User: How does a nanobody grip a surface that mixes charged arginines with greasy aromatic rings? The target is a bacterial NAD-dependent protein deacylase.

Target sequence: MRWARWLSRPVSHSSLQQEPEHARCYCRSRPPPARRRPRGVLHRRRGVSAESGIPTFRDAQTGLWARYRPEELASPEGFRADPRTVWAWYAWRREKCLAAEPNPAHRAIAELERRLPGLTLITQNVDGLHQRAGSPAPLELHGNLHRLKCFRCEADGGDWPENLDSLPHCACGGLLRPAVVWFGENLPGEVLARASEAGLQAELFFSVGTSSLVYPAAELPFSAKRRGAFVVEINPQPTPLSRHADLCLHGPAGSVLPQLLAALED

Starting nanobody: EVQLVESGGGLVQPGGSLRLSCTASGMTSGYNDMGWYRQAPGNQRELAATITNDGRTYYADSVKGRFTISRDKNTVYLQMNSLKPEDTAVYYCHLIVYRTPDDGTEYWGQGTQVTVSS

The predicted pose of the binder on its target:
């Protein structure tokens, strides 16, 4: 994991050292970028949160929730038809998320944000584990299941209720709902705009834990590369991004990211 | 049980055309993305084209203007025109079936060989 020391060095035309990085010198297309520009980290849901031991929502397919089609639980139409069932489903999901712990990847990302003050974290996960690991303001493209909003007027819905005996309502009279993106809904516009801008302005782009390319989020590292970003891929397997990244580190995010931090010299 | 049935590969001369198809069945939801990935010997698997549930398309730069992805519900097609020797690869049908927008399961076909040889 010697390339990380290269990221810590003052800007120069530094070649990598003589071992894989130190016995063979890799010429990079350019040095690591200036620290003042925004940076993006694309965090795919499977690469980071799965390593925390959160039961995947596939586990529900063999249990209590197996009788429901996904659109019955994760769409506006399903919510209108049976809001109590949808609330119970998201309450179950929330309890599983609260029982989980941030993993070493979550913690390493939060530390990277501290060491690289222009770094913007972008995530497709809704579990809130980045915040629990100390990430101050992740851009949550699919929302967050610990937040509520009004189904009618979109106003902030405050805290989750202690029980579901009666479903909570907004001051406008509409039902409250989990503040996640459902089937048929647009991504939150301001969040998407900020994520897109961060990607276009990025000088250093980490693509972390992305399995297969899921668009449009998968376009972010390619757009960043075309704008001159230094692109680092961190993924257990090679991906279509690998040929276009400036550096590839293959392995689980919970293994690779802590090693990256350990290799960054103060 | 999710199944992917691929067809349409084969041998073709440079400049020729092929049409791949893949039919998905057994999904638990109607929300899915489909696409085609390819892998040449000694190379990493790479995207050729993908089409989202709502019909948006994305192409690798190396195939833009020559390949066209389309879908009819649960069948995805890849029309490959102006084929070049560098398009020689195993082409894999790719499917993501979503349970929620934040969680999907990936499925892969067995692959079909496309060979472009003079």
């Amino acid at each position: 994991m010697r390339w990380a020391r290269w990221l810590s060095r003052p800007v120069s035309h530094s070649s990598l050292q003589q071992e894989p990085e130190h016995a063979r010198c890799y010429c990079r297309s350019r040095p690591p970028p200036a620290r003042r520009r925004p940076r993006g980290v694309l965090h795919r849901r499977r690469g980071v949160s799965a390593e925390s031991g959160i039961p995947t929502f596939r586990d529900a397919q063999t249990g209590l929730w197996a009788r429901y089609r996904p659109e019955e639980l994760a769409s506006p139409e399903g919510f209108r038809a049976d809001p109590r069932t949808v609330w119970a489903w998201y309450a179950w999901r929330r309890e599983k998320c609260l029982a989980a712990e941030p993993n070493p990847a979550h913690r390493a990302i939060a530390e990277l944000e501290r060491r690289l003050p222009g770094l913007t974290l972008i995530t497709q996960n809704v579990d809130g584990l980045h915040q629990r690991a100390g990430s101050p303001a992740p851009l949550e493209l699919h929302g967050n299941l610990h937040r509520l909003k009004c189904f009618r007027c979109e106003a902030d819905g405050g805290d989750w209720p202690e029980n579901l005996d009666s479903l909570p309502h907004c001051a406008c009279g509409g039902l409250l709902r989990p503040a996640v993106v459902w089937f048929g809904e647009n991504l939150p516009g301001e969040v998407l705009a900020r994520a897109s801008e961060a990607g276009l302005q990025a000088e250093l782009f980490f693509s972390v834990g992305t399995s297969s390319l899921v668009y449009p989020a998968a376009e972010l590292p390619f757009s960043a590369k075309r704008r001159g970003a230094f692109v680092v891929e961190i993924n257990p397997q090679p991906t279509p991004l690998s040929r276009h990244a400036d550096l590839c580190l293959h392995g689980p995010a919970g293994s690779v990211l802590p090693q990256l931090l350990a290799a960054l010299e103060d | 049980e999710v199944q992917l049935v691929e067809s349409g590969g084969g041998l073709v001369q440079p400049g020729g055309s092929l049409r791949l198809s893949c039919t998905a069945s057994g999904m638990t939801s109607g929300y899915n993305d489909m696409g085609w990935y390819r892998q040449a010997p000694g190379n990493q698997r790479e995207l050729a084209a993908t089409i989202t549930n709502d019909g948006r398309t994305y192409y690798a730069d190396s195939v833009k203007g020559r390949f066209t992805i389309s879908r009819d519900k649960n069948t995805v097609y890849l029309q490959m025109n102006s084929l070049k020797p560098e398009d020689t690869a195993v082409y894999y049908c790719h499917l993501i079936v979503y349970r929620t927008p934040d969680d999907g399961t990936e499925y892969w076909g067995q692959g079909t060989q496309v060979t472009v040889s003079s």

Advisor: It must offset the cost of stripping water from charged groups while fitting the nonpolar patches closely. All structures and outcomes here are computed, not measured. Numbering runs sequentially along each chain, not by an antibody scheme.

User: In the first round, does p.Thr28Tyr + p.Gly30Ser + p.Gly104Pro make the association less stable?

Advisor: No, it is predicted to become more stable, making this the baseline. In the binder's CDR1 loop, Tyr28 rests on target Pro70, which threonine only grazed, while Ser30 contributes little contact. In CDR3, Pro104 meets target Val214. Added nonpolar contact may help, but the edits cannot be credited separately.

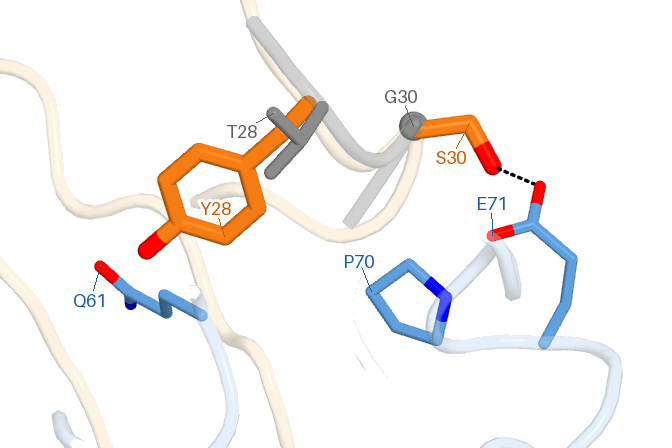
p.Thr28Tyr and p.Gly30Ser near Gln61, Pro70 and Glu71, with old side chains gray, new ones orange and target residues blue. In every panel, a dashed line is a polar contact in that particular model; some don't hold up in repeat predictions, and the text doesn't count them.

User: Suppose p.Arg56Lys + p.Asp102Gly + p.Pro104Leu were present. Would the binder be poorer?

Advisor: Yes, poorer in the prediction, so the baseline stays. Binder Gly102 gives up aspartate's salt bridge to target Arg93 and its packing on Val126 and His142, a plausible cause. Binder Leu104 trades target Val214 for Arg46, and Lys56, in CDR2, finds no lasting partner.

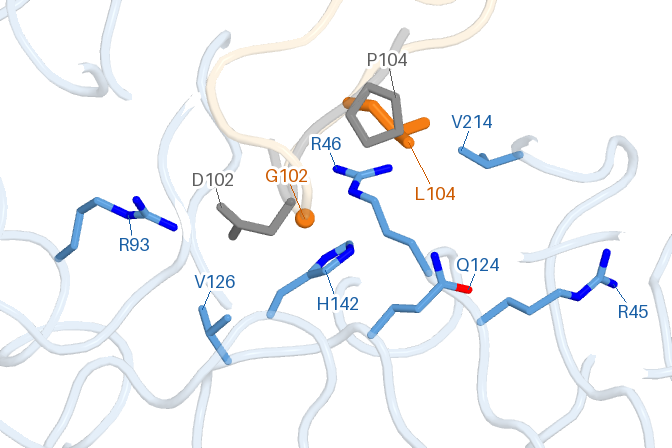
p.Asp102Gly and p.Pro104Leu beside target Arg46, Arg93, Val126, His142 and Val214.

User: Does binding get worse or better with p.Met27Gly + p.Ser29Phe + p.Arg99Met?

Advisor: Much better, the predictions say, and this becomes the baseline. Binder Arg99 lay against target Gln61; Met99 nestles among target Phe57, Tyr68, Pro70, Leu73 and Trp89, which probably suit a flexible, uncharged chain. Binder Gly27 makes scant contact and Phe29 loses serine's hold on target Pro70. The nanobody also shifts, setting its Tyr28 against target Arg67, Tyr68 and Arg69, so methionine may not deserve all the credit.

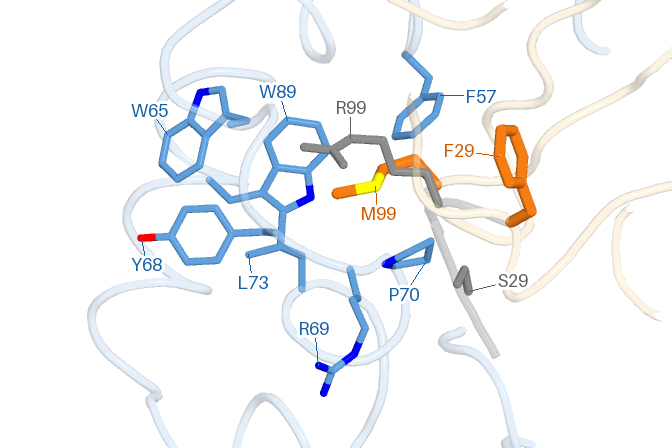
p.Arg99Met and p.Ser29Phe with target Phe57, Tyr68, Pro70, Leu73 and Trp89.

User: Briefly: p.Pro104Glu and binding?

Advisor: It improves predicted binding and joins the baseline. Binder Pro104, by now leaning on target Arg46, gives way to a glutamate that keeps this contact and forms salt bridges with both Arg45 and Arg46. Charge pairing is the likely benefit.

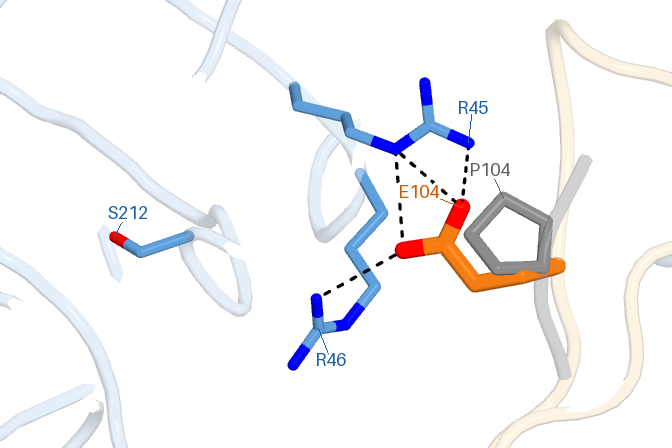
p.Pro104Glu beside target Arg45 and Arg46.

User: Assume p.Tyr28Thr + p.Met99Arg + p.Asp103Tyr were introduced. Is binding predicted to drop?

Advisor: Yes, steeply, so the baseline holds. Binder Thr28 loses tyrosine's contacts with target Arg67 and Tyr68. Binder Arg99 exchanges packing on target Phe57 and Pro70 for hydrogen bonds to the backbone of Ala60 and Trp65. Binder Tyr103 gains contacts with target Thr56, Phe57 and Gln61, which apparently cannot compensate.

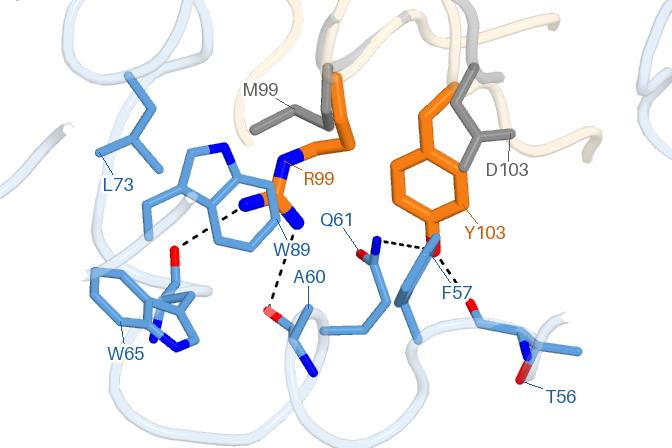
p.Met99Arg and p.Asp103Tyr near target Thr56, Phe57, Ala60, Gln61 and Trp65.

User: Does p.Tyr28Phe + p.Arg56Thr + p.Tyr107Phe destabilize the association?

Advisor: No, computed stability is about the same, and the baseline is kept. Binder Phe28 and Phe107 retain ring packing but lose hydrogen bonds to the target's Arg67 backbone and Gln61, respectively. Binder Thr56 lets go of target Leu213 and Tyr215. The two hydroxyls and the arginine therefore look dispensable.

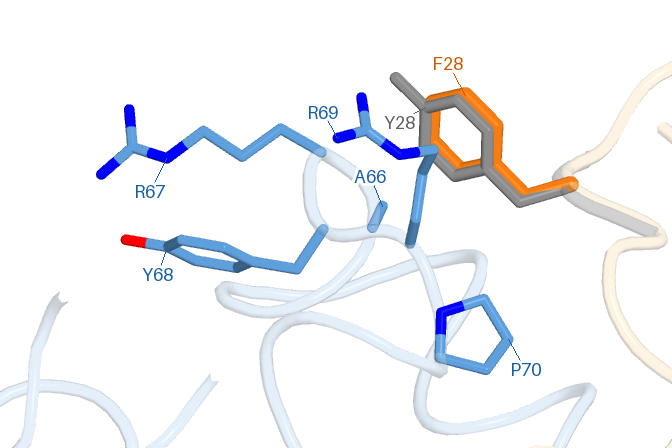
p.Tyr28Phe against target Arg67, Tyr68 and Arg69.

User: Would p.Tyr58Ser make it a poorer binder?

Advisor: No, it is modelled as about equally good and is not adopted. In the binder's CDR2, serine touches target Pro240 as tyrosine did, suggesting that this spot needs no large ring.

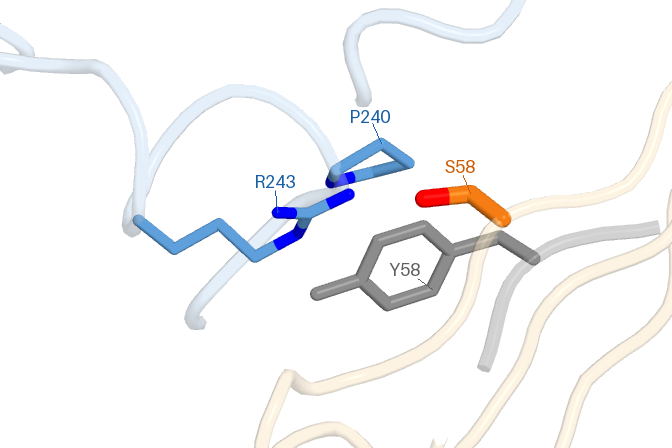
p.Tyr58Ser near target Pro240 and Arg243.

User: Is binding worse or better with p.Pro101Glu + p.Glu106Gln + p.Tyr107Arg?

Advisor: Far worse, as predicted, leaving the baseline in place. Binder Pro101 fitted against target Val181, Trp182 and Phe183. Glutamate instead reaches Tyr90 and Arg93, and the binder shifts. Binder Gln106 loses the salt bridge to target Arg46, while Arg107 loses tyrosine's contacts with target Arg58 and Gln61. A new salt bridge at position 101 does not rescue the combination.

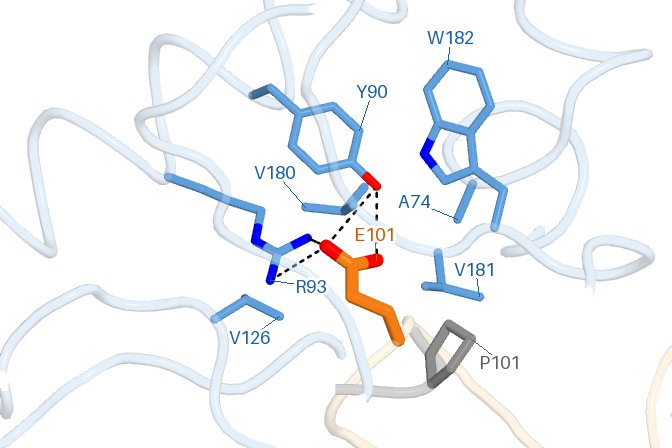
p.Pro101Glu among target Tyr90, Arg93, Val181 and Trp182.

User: And p.Pro101Val, in brief?

Advisor: It sharply impairs predicted binding and is discarded. Valine still touches target Val181 and Phe183, but loses Trp182 and the backbone hydrogen bonds to Arg45 and His142. Similar size and greasiness are not enough; proline's ring may hold the binder loop in a shape that fits.

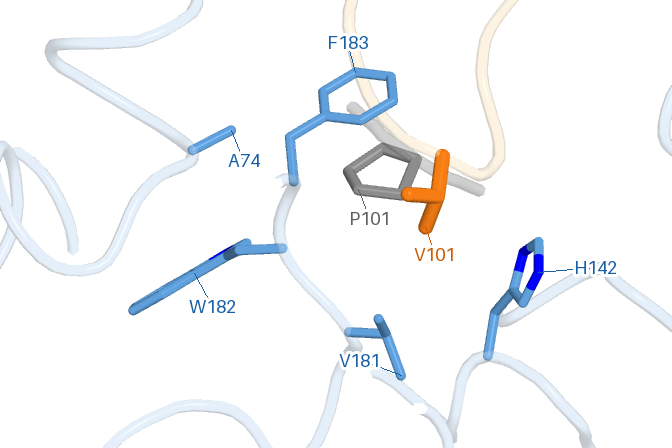
p.Pro101Val beside target His142, Val181, Trp182 and Phe183.

User: Assume p.Tyr28Trp + p.Thr100Ile + p.Tyr107Glu. Is binding expected to fall?

Advisor: Yes, by a lot, so the baseline remains. Binder Trp28 sits on target Arg69 and Pro70, leaving Arg67 and Tyr68. Binder Ile100 adds target Phe57 to its Ala74 contact, and Glu107 replaces ring packing on target Arg58 with a salt bridge. Binder Tyr98 also loses target Phe183. The contacts do not single out a culprit.

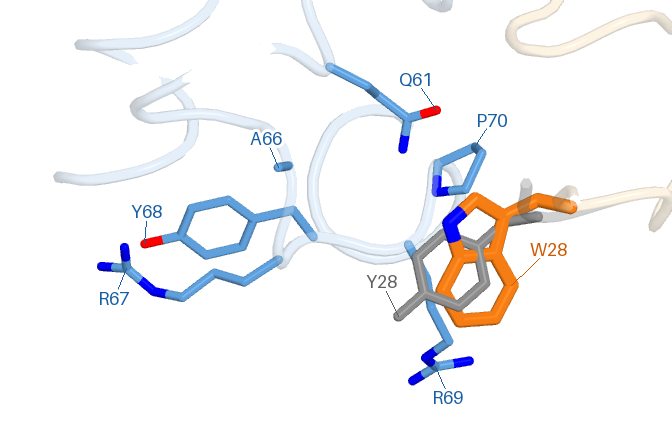
p.Tyr28Trp near target Arg67, Tyr68, Arg69 and Pro70.

User: Does p.Asp33Trp + p.Arg56Thr + p.Pro101Val make the complex less stable?

Advisor: Yes, far less in the prediction, and the baseline stands. No reliable binding arrangement emerges, so the new contacts are unknown. Binder Asp33 and Arg56 previously touched target Leu213. Val101 is damaging even alone, so this says little about Trp33.

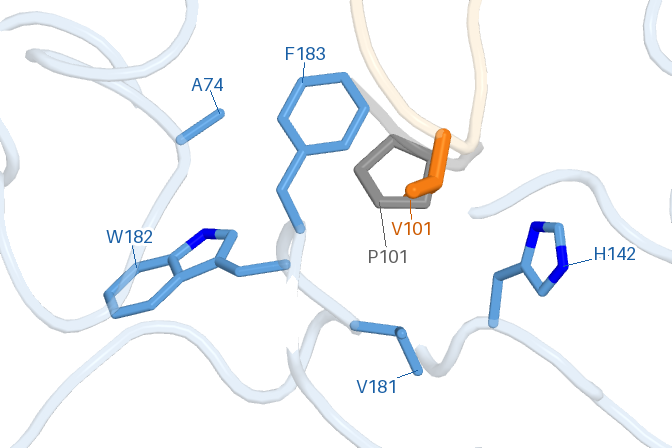
p.Pro101Val with target His142, Val181, Trp182 and Phe183.

User: Suppose it carried p.Tyr31Ser + p.Met99Leu + p.Pro101Ala. Would it bind more poorly?

Advisor: Yes, much more poorly as modelled, so these edits are dropped. Binder Ser31 loses tyrosine's packing on target Pro70 and Phe183, while Leu99 preserves methionine's contacts. Binder Ala101 keeps target Val181 and His142 but misses Trp182, Phe183 and Arg45. Uncovering those aromatic rings may be the cost.

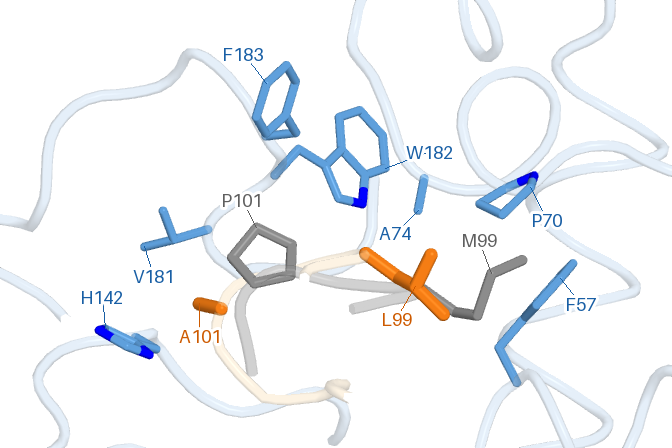
p.Pro101Ala and p.Met99Leu near target Phe57, Pro70, Val181, Trp182 and Phe183.

User: Worse or better with p.Pro101Gln?

Advisor: Much worse, most likely, and the predictions keep the baseline ahead. Glutamine hydrogen-bonds to target Tyr90 and Arg93 but abandons Trp182, Phe183 and Arg45 as the binder moves. Since it is neutral, the trouble here seems to be shape more than charge.

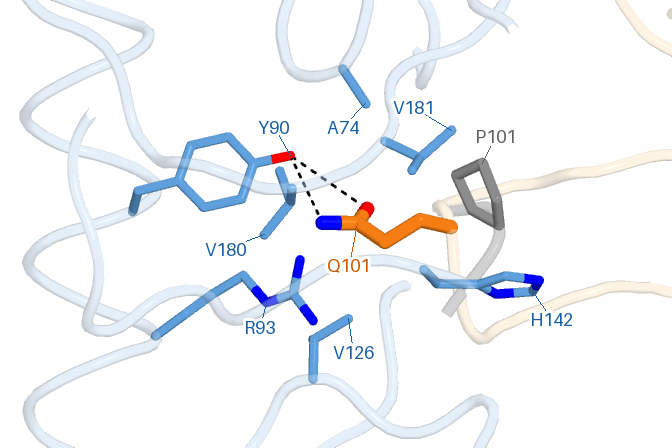
p.Pro101Gln among target Tyr90, Arg93, His142 and Val181.

User: Briefly: p.Tyr28Trp by itself?

Advisor: No real effect on predicted binding, so the baseline is unchanged. Tryptophan covers target Arg67 through Pro70, hydrogen-bonding to the backbone of Ala66 instead of Arg67. Binder Glu104 and Glu106 lose their salt bridges to target Arg46 without a net penalty. Trp28 alone thus fails to explain the earlier drop with Ile100 and Glu107.

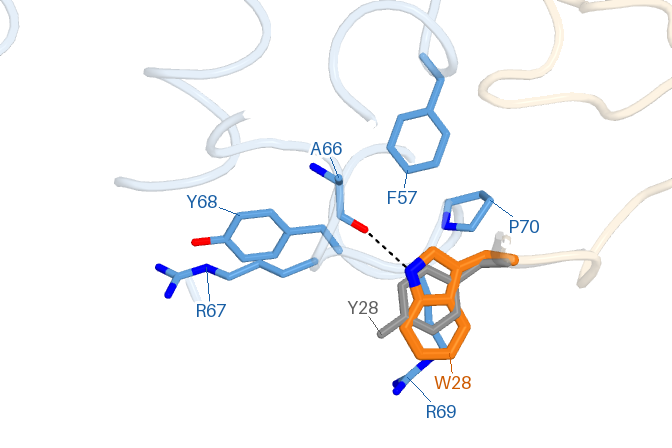
p.Tyr28Trp along target Ala66, Arg67, Tyr68, Arg69 and Pro70.

User: Which design comes out best, and what does this target want?

Advisor: The round four design, predicted to bind far better than the start, with a confidently modelled interface. It carries p.Met27Gly + p.Thr28Tyr + p.Ser29Phe + p.Gly30Ser + p.Arg99Met + p.Gly104Glu.

Final nanobody: EVQLVESGGGLVQPGGSLRLSCTASGGYFSYNDMGWYRQAPGNQRELAATITNDGRTYYADSVKGRFTISRDKNTVYLQMNSLKPEDTAVYYCHLIVYMTPDDETEYWGQGTQVTVSS

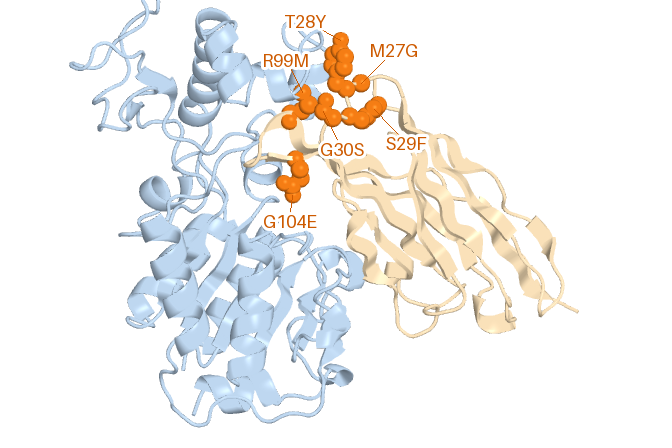
The whole final complex, with the target pale blue, the binder pale orange and side chains differing from the start as orange spheres.

The predictions favor a CDR3 with proline at binder position 101, against target Val181, Trp182 and Phe183, and an acid at 104 facing target Arg45 and Arg46. With less certainty, because these edits came in groups, they favor methionine at binder 99 beside target Phe57 and Pro70, aspartate at 102 for target Arg93, and aromatic rings at 31 and 107. Binder position 28 accepts tyrosine, phenylalanine or tryptophan along target Arg67 to Arg69, while binder 56 and 58 tolerate smaller residues.

Above all, they argue against replacing binder Pro101, and against giving up close packing merely to add a hydrogen bond or salt bridge.